# Designing a nanobody against a DUF5678 domain-containing protein

The target is a DUF5678 domain-containing protein from unclassified Caudoviricetes: METIFKKERAYFEKKLPEFLKDHRNQIVAIEDEHVIGFFQSMDEALENLIYEMHKKPGTFIVQKVIPLEEELAVVTRVHF

The starting nanobody, numbered sequentially along its chain, is: QVQLQESGGGLVQAGGSLRLSCAASGSTSSIRIMGWYRQAPGKQRELLASISSSGRTIYADSVKDRFTISRDNAKNTVYLQINSLKPEDTAVYYCNSLSFGPGGRLEEYWGQGTQVTVSS

Predicted starting complex, target first:
């Protein structure tokens, strides 16, 4: 189901310039087309989403708030 | 980046028990949550249990008094002890991981599944 989060990913990309103003390097959680919250780490995000808020895996995305060019540099550099 | 392999399934009499194992390999340091699901023929896949890196657990109400999830961090392996088995528990059991991927994304990985068949 590689496309089940297509709209959530698009929403993230659309809002990324806004998120970078106050939430750089934080973790954003998105369900449908709205922000559930911002968190200081992936572990904090998942503990809150799954165990406190009882969100089901597969209904939300979580992603680090970093510029797209920084994300691409990390992915492409690893192979050398 | 993460490969999951289930084992421990098989044919068992009603009332019996099995211990399922899920061994993780690859980028195992990226794993944040591991869980067990099952899918019976003609049914949707359902979450049974999950365990976080800190050891917190959640169970589906239908199994919470019969199933126990546990984790051996040194072996990158998660277990599901399934007791008091009923014919209704017959399904393919899948291991799942939520892992922190490159670029700061949460990635989901699945094993191939292990069959559990409960005879009356």

All structures and outcomes here are computed predictions, not measurements, and real binding may differ.

## The CDR3 and CDR2 loops

What happens when the binder's leucine 98, in CDR3, is changed to tryptophan? Predicted binding is essentially unchanged. Leucine rests against the target's Pro57, and the larger ring reaches Gly58 as well. The binder's Phe100 picks up the target's Leu46, but its Gly104 loses a backbone hydrogen bond with the target's Lys64, so gains and losses may cancel. The starting design remains the incumbent, the best so far.

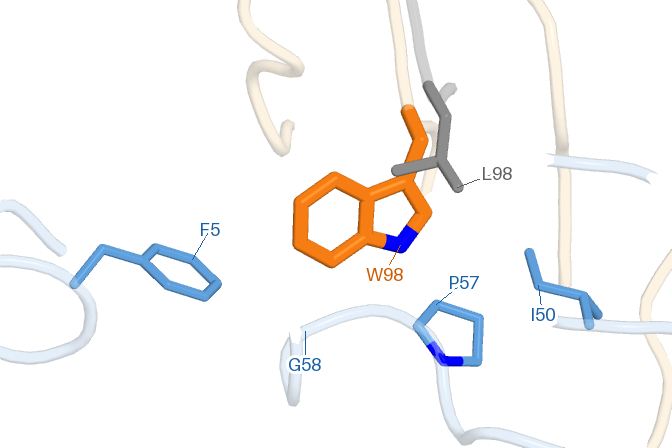
Leucine 98 to tryptophan near the target's Pro57 and Gly58, with the old side chain gray, the new one orange and target residues blue. Throughout, dashed lines are the polar contacts of just the one model drawn; a bond that most other predictions lack is treated as absent in the text.

How does the CDR2 mutation arginine 56 to valine fare? It is predicted to destabilize the complex. Arginine forms salt bridges with the target's Glu47 and Glu52 while lying against Tyr51. Valine is short and uncharged, so it could not replace those bridges, and the model finds no reliable placement for this variant. Arg56 stays.

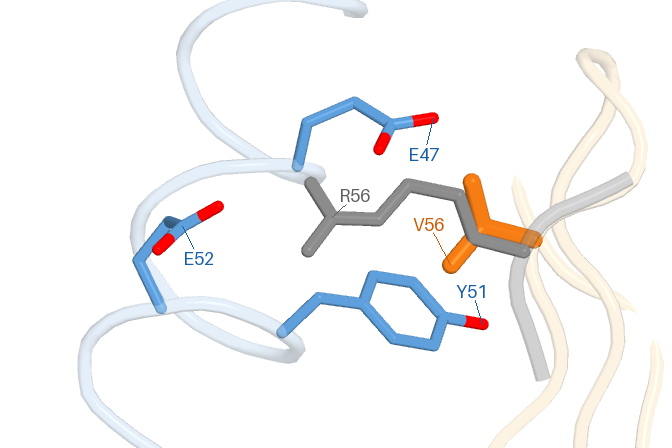
Arginine 56 to valine, overlaid on the earlier pose, with the target's Glu47, Tyr51 and Glu52.

And serine 50 to valine, also in CDR2? Predicted affinity falls. Serine hydrogen bonds to the target's Tyr51, which valine's branched hydrocarbon side chain cannot do. The variant's docking is uncertain, so the need for a polar group here is only an inference. The mutation is dropped.

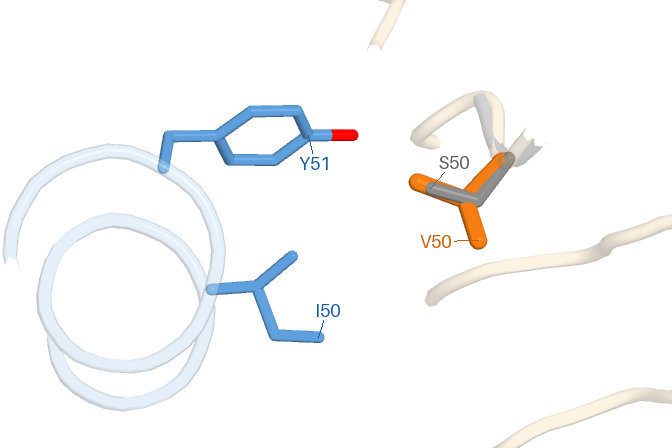
Serine 50 to valine beside the target's Ile50 and Tyr51.

What about the binder's arginine 56 to tyrosine? This mutation is expected to hurt, and again no trustworthy arrangement emerges. Tyrosine offers size and a hydroxyl but no positive charge. Taken with the valine result, this suggests that the target's Glu47 and Glu52 favor a cation over mere bulk. The incumbent stands.

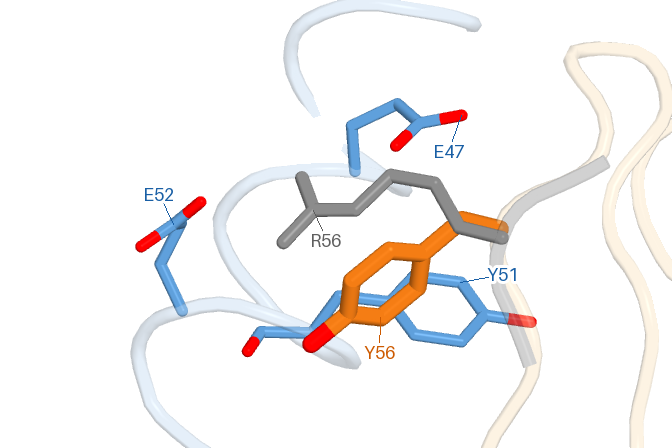
Arginine 56 to tyrosine, overlaid on the earlier pose, with the target's Glu47, Tyr51 and Glu52.

In CDR3, what does proline 102 to glutamate do? It leaves predicted affinity about level. Proline only grazes the target's Val75, and glutamate only grazes Val74. A position so lightly engaged can probably carry a charge at little cost or benefit. The step is not carried forward.

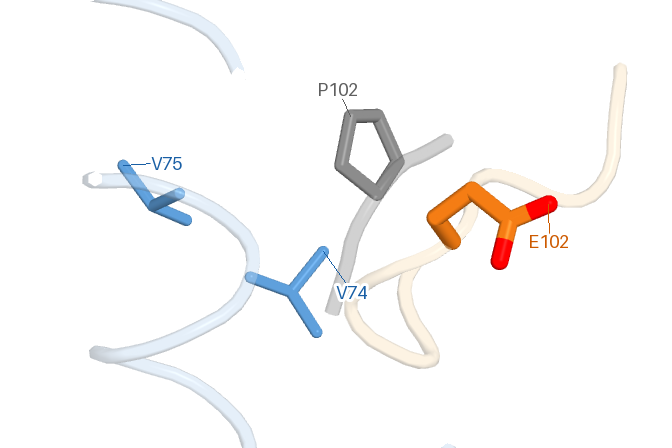
Proline 102 to glutamate near the target's Val74 and Val75.

## Around the target's Tyr51

Suppose the binder's serine 50 goes to asparagine? Predicted binding is improved. Asparagine gives up serine's hydrogen bond and just brushes the target's Ile50 and Tyr51, so its own contacts do not explain the gain. Elsewhere, the binder's Arg56 adds a backbone hydrogen bond to the target's Tyr51, and its Leu106 meets the target's Met42. Unlike valine, a small polar amide may let the surrounding interface settle. This design becomes the incumbent.

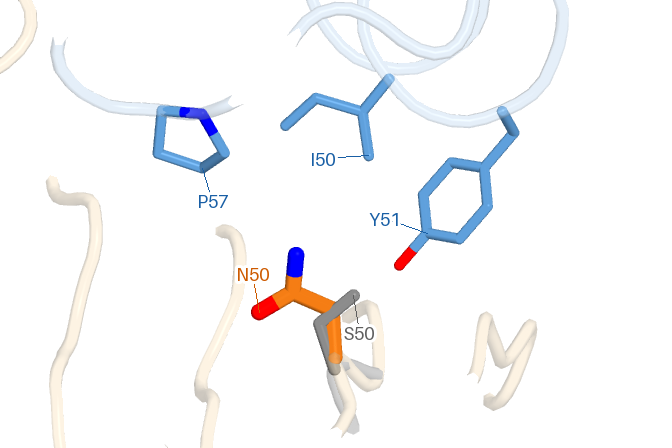
Serine 50 to asparagine with the target's Ile50, Tyr51 and Pro57.

With Asn50 in place, how does threonine 57 to tyrosine in CDR2 compare? It is predicted to stabilize the complex. Both side chains make only glancing contact with the target's Tyr51. The binder's Ile33 now sits against that ring, while its Ser52 and Arg56 lose their backbone hydrogen bonds to it. These mixed changes give no clear reason for the gain. Tyr57 joins the incumbent.

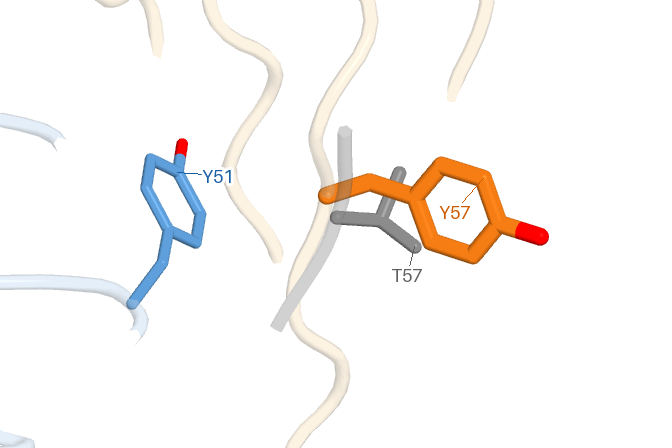
Threonine 57 to tyrosine beside the target's Tyr51.

## The target's Pro57 loop and nearby helices

What follows from two CDR3 mutations together, leucine 98 to tyrosine and arginine 105 to glycine? Predicted binding is reduced. Tyrosine still touches the target's Pro57. Glycine gives up arginine's salt bridge with the target's Glu71 and its contacts with Gln63 and the like-charged Arg9, and only skims Phe5, Phe60 and Ile61. The binder slides, gaining hydrogen bonds to the target's Glu47. This step alone cannot apportion the loss, and neither mutation is kept.

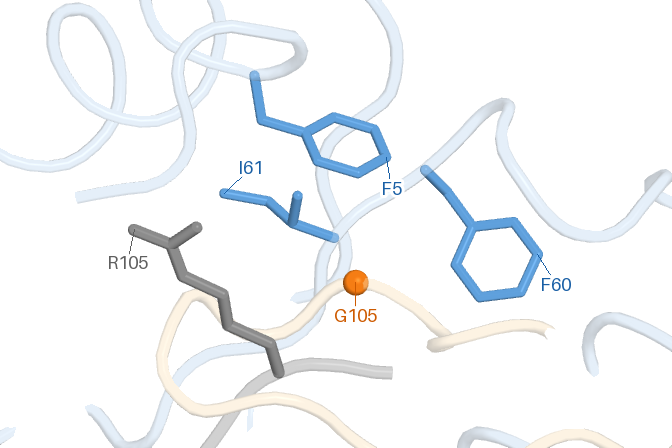
Arginine 105 to glycine, with the old binder overlaid on the new pose, near the target's Phe5, Phe60 and Ile61.

What does the binder's leucine 98 to tyrosine do alone? Predicted affinity falls sharply. Contact with the target's Pro57 persists, but the binder's Ile33 leaves the target's Tyr51, and new hydrogen bonds elsewhere do not compensate. The ring may disturb the fit nearby. Since the pair fared less badly, removing Arg105 appears to soften the damage from Tyr98. Leu98 is retained.

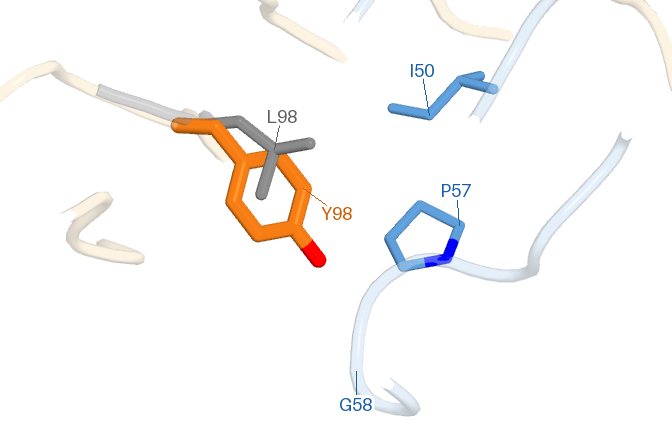
Leucine 98 to tyrosine with the target's Ile50, Pro57 and Gly58.

Back in CDR2, what is the effect of isoleucine 58 to arginine? It is predicted to destabilize the complex greatly. Isoleucine nestles against the target's Ile50 and Tyr51. Arginine trades this for a salt bridge with Glu52, and the binder docks differently. An exposed ion pair is apparently a poor substitute for this hydrophobic contact, so the incumbent holds.

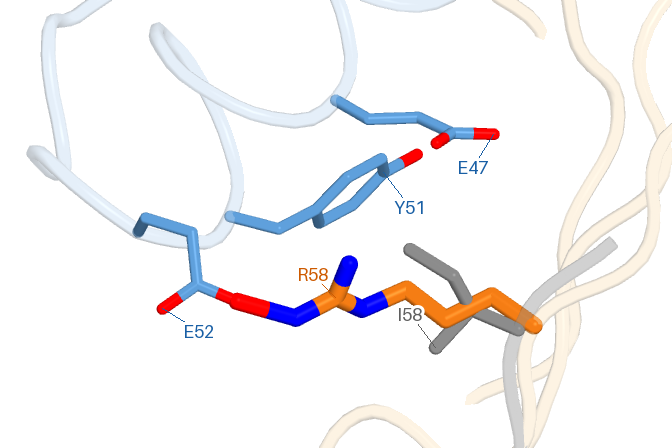
Isoleucine 58 to arginine, with the old binder overlaid on the new pose, near the target's Glu47, Tyr51 and Glu52.

How about tyrosine 57 to glutamate in CDR2, combined with phenylalanine 100 to leucine in CDR3? The pair is expected to hurt badly. Leucine keeps phenylalanine's contact with the target's Met42, while glutamate finds no lasting partner. The binder moves, and its Ser52 and Arg56 no longer lie against the target's Tyr51. An added negative charge near an acidic helix could be unfavorable, but neither mutation is isolated. Both are discarded.

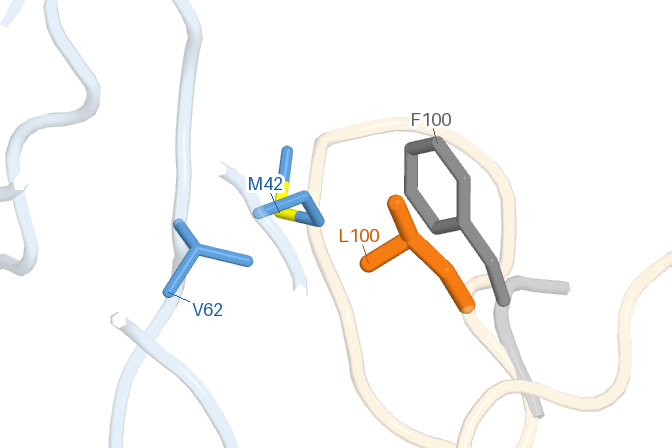
Phenylalanine 100 to leucine, with the old binder overlaid on the new pose, near the target's Met42 and Val62.

What results from arginine 32 to asparagine in CDR1, together with phenylalanine 100 to asparagine in CDR3? Predicted affinity rises. Asn32 replaces a salt bridge to the target's Asp43 with a hydrogen bond and still touches Leu46, while Asn100 stays against Met42. The binder's Ser52 and Ser54 regain hydrogen bonds to the target's Glu47. Compact amides may let the loops seat more closely, though the credit cannot be divided. Both mutations enter the incumbent.

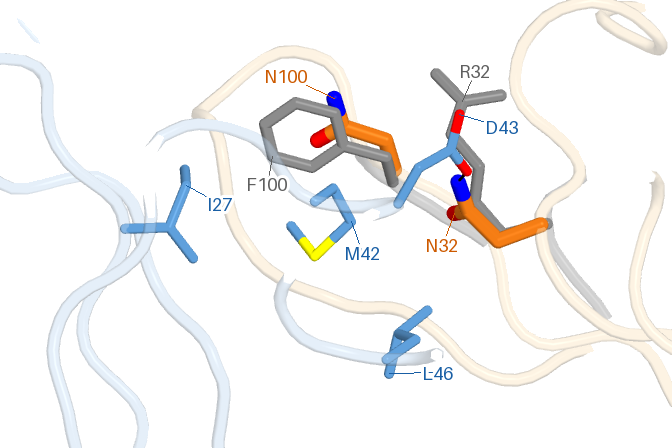
Arginine 32 to asparagine and phenylalanine 100 to asparagine with the target's Met42, Asp43 and Leu46.

Next, what of isoleucine 51 to arginine in CDR2, paired with leucine 98 to phenylalanine in CDR3? Predicted binding is much reduced. Arginine loses isoleucine's faint contact with the target's Tyr51, while phenylalanine touches the target's Ile50 as well as Pro57. The binder is displaced: its Ile33 leaves the target's Ile50, and its Asn50 and Ser52 lose hydrogen bonds to Tyr51 and Glu47, respectively. Either mutation could be responsible, and neither is adopted.

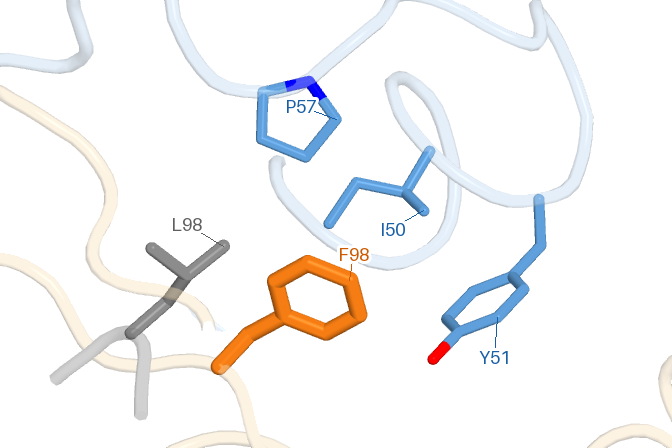
Leucine 98 to phenylalanine with the target's Ile50, Tyr51 and Pro57.

How does the binder's leucine 98 to tryptophan behave in the present incumbent? This time it is expected to hurt severely. The ring still meets the target's Pro57, but the binder's Arg56 loses a backbone hydrogen bond to the target's Tyr51, and its Arg105 leaves the target's Gln63. These modest changes hardly account for the drop. The same mutation was neutral in the starting design, so tolerance for bulk here seems to depend on the other residues. Leucine stays.

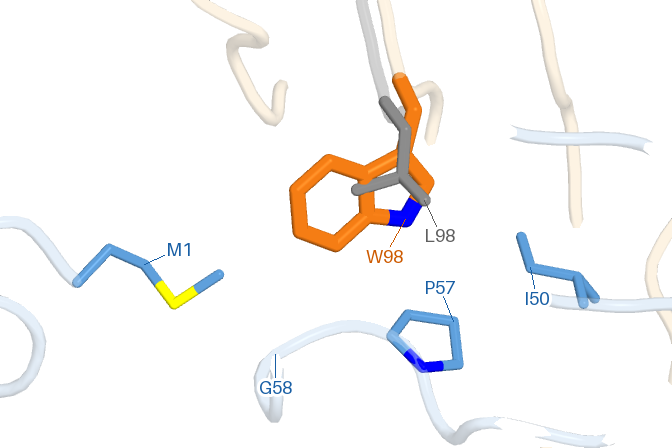
Leucine 98 to tryptophan with the target's Ile50, Pro57 and Gly58.

## CDR3 along the target's strand and Glu71 helix

What happens on changing the binder's glycine 103 to aspartate? Predicted affinity drops steeply. Glycine lightly brushes the target's Ile66, Glu71, Val74 and Val75. Aspartate presses a negative charge against Glu71, and the binder's Leu98 loses the target's Pro57. Repulsion between the carboxylates is the likely cause, and the mutation is set aside.

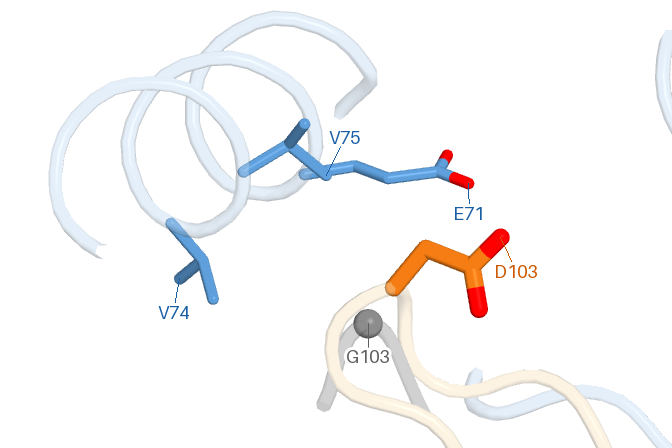
Glycine 103 to aspartate with the target's Glu71, Val74 and Val75.

And the binder's leucine 106 to tyrosine? It is predicted to destabilize the complex strongly. Leucine sits among the target's Met42, Leu46 and Val62, with its backbone hydrogen bonded to that of Val62. Tyrosine loses Met42 and the backbone pairing, reaching toward Phe60 and Ile61 and hydrogen bonding to Phe60's backbone instead. The binder's Arg56 also loses its salt bridge with the target's Glu47. The ring seems a poor fit, and Leu106 remains.

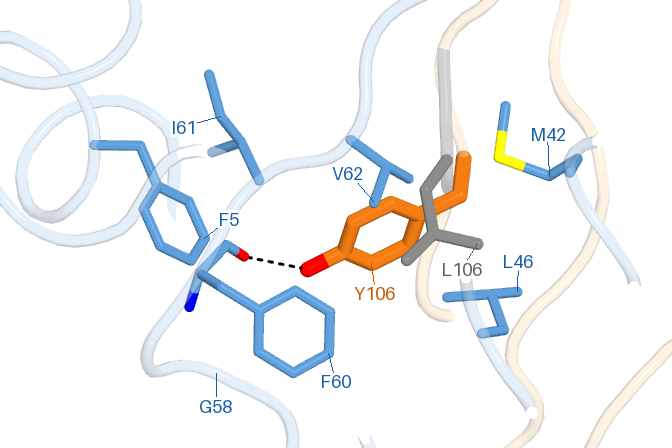
Leucine 106 to tyrosine with the target's Met42, Leu46, Phe60, Ile61 and Val62.

What does the binder's glycine 103 to alanine bring? Predicted binding is about the same. The added methyl group rests against the target's Glu71 and Val74. Since a small neutral side chain is tolerated, aspartate's penalty probably came from its charge, perhaps along with its size. The incumbent keeps glycine.

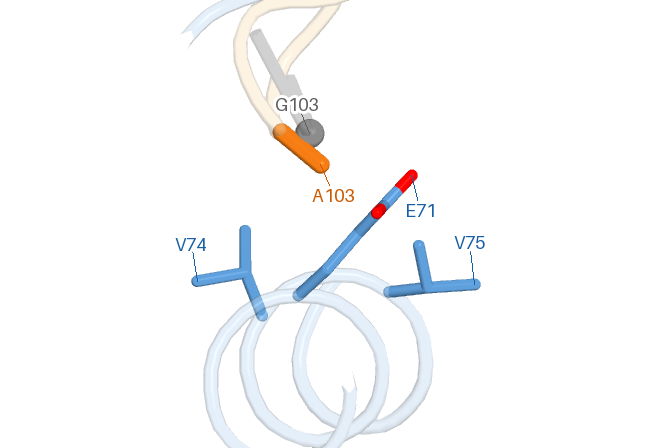
Glycine 103 to alanine with the target's Glu71, Val74 and Val75.

How does the binder's leucine 106 to asparagine turn out? It is expected to hurt, though less than tyrosine. Asparagine preserves the contacts with the target's Met42, Leu46 and Val62, including the backbone pairing, but the binder's Arg56 again loses its salt bridge with the target's Glu47. Burying an amide among nonpolar side chains is costly, which suggests that this site needs leucine's hydrophobicity as well as its size. The incumbent is unchanged.

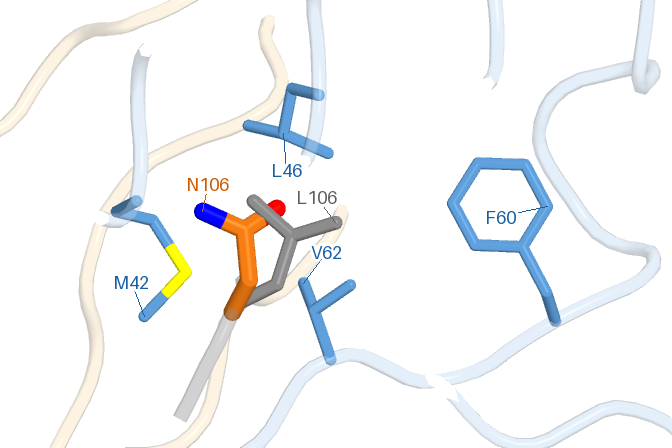
Leucine 106 to asparagine with the target's Met42, Leu46, Phe60 and Val62.

What comes of leucine 98 to glutamine together with leucine 106 to tryptophan, both in CDR3? Predicted binding is greatly reduced, and the model cannot place the binder with confidence. One mutation puts a polar group where leucine met the target's Pro57, and the other puts a large ring where tyrosine already fared poorly. Both are plausible liabilities, but their effects cannot be separated. Neither is kept.

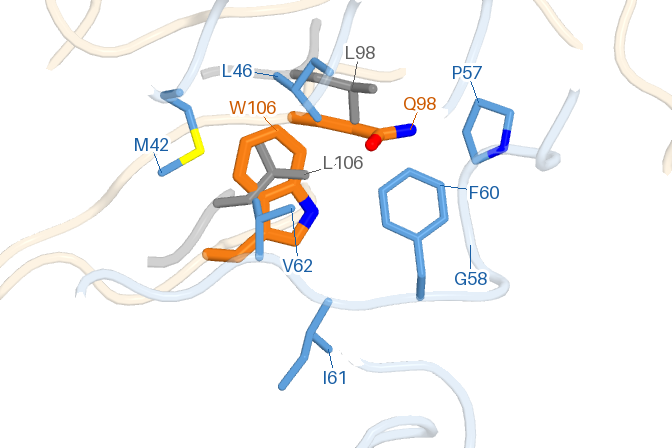
Leucine 106 to tryptophan and leucine 98 to glutamine with the target's Met42, Leu46, Pro57 and Val62.

## The interface as a whole

The best design carries arginine 32 to asparagine, serine 50 to asparagine, threonine 57 to tyrosine and phenylalanine 100 to asparagine. Its interface is confidently modelled, and its predicted binding is far better than that of the start.

Its sequence is: QVQLQESGGGLVQAGGSLRLSCAASGSTSSINIMGWYRQAPGKQRELLANISSSGRYIYADSVKDRFTISRDNAKNTVYLQINSLKPEDTAVYYCNSLSNGPGGRLEEYWGQGTQVTVSS

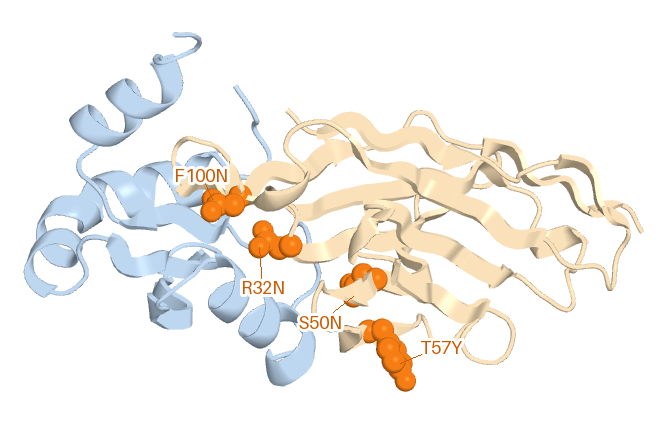
The final complex, with the target pale blue, the binder pale orange and the side chains that differ from the start as orange spheres.

Against the target's acidic helix, the predictions favor a binder with arginine at 56 to bridge Glu47 and Glu52, and small polar residues at 50, 52 and 54 to hydrogen bond with Tyr51 or Glu47. The binder's isoleucines at 33 and 58 supply hydrophobic contact with the target's Ile50 and Tyr51. Tyrosine is favored at binder position 57 for unclear reasons, and asparagines at 32 and 100 are favored as a pair, facing the target's Asp43 and Met42.

In CDR3, the predictions favor leucine at 98 against the target's Pro57 and leucine at 106 among its Met42, Leu46 and Val62. Backbone hydrogen bonds join the binder's Gly104 and Leu106 to the target's strand, and its Arg105 pairs with the target's Glu71. Binder position 103 suits a small, neutral residue. The changes to avoid in this binder are aromatic rings at 98 or 106, an amide at 106, valine at 50, arginine at 58, an acid at 103 and loss of the positive charge at 56.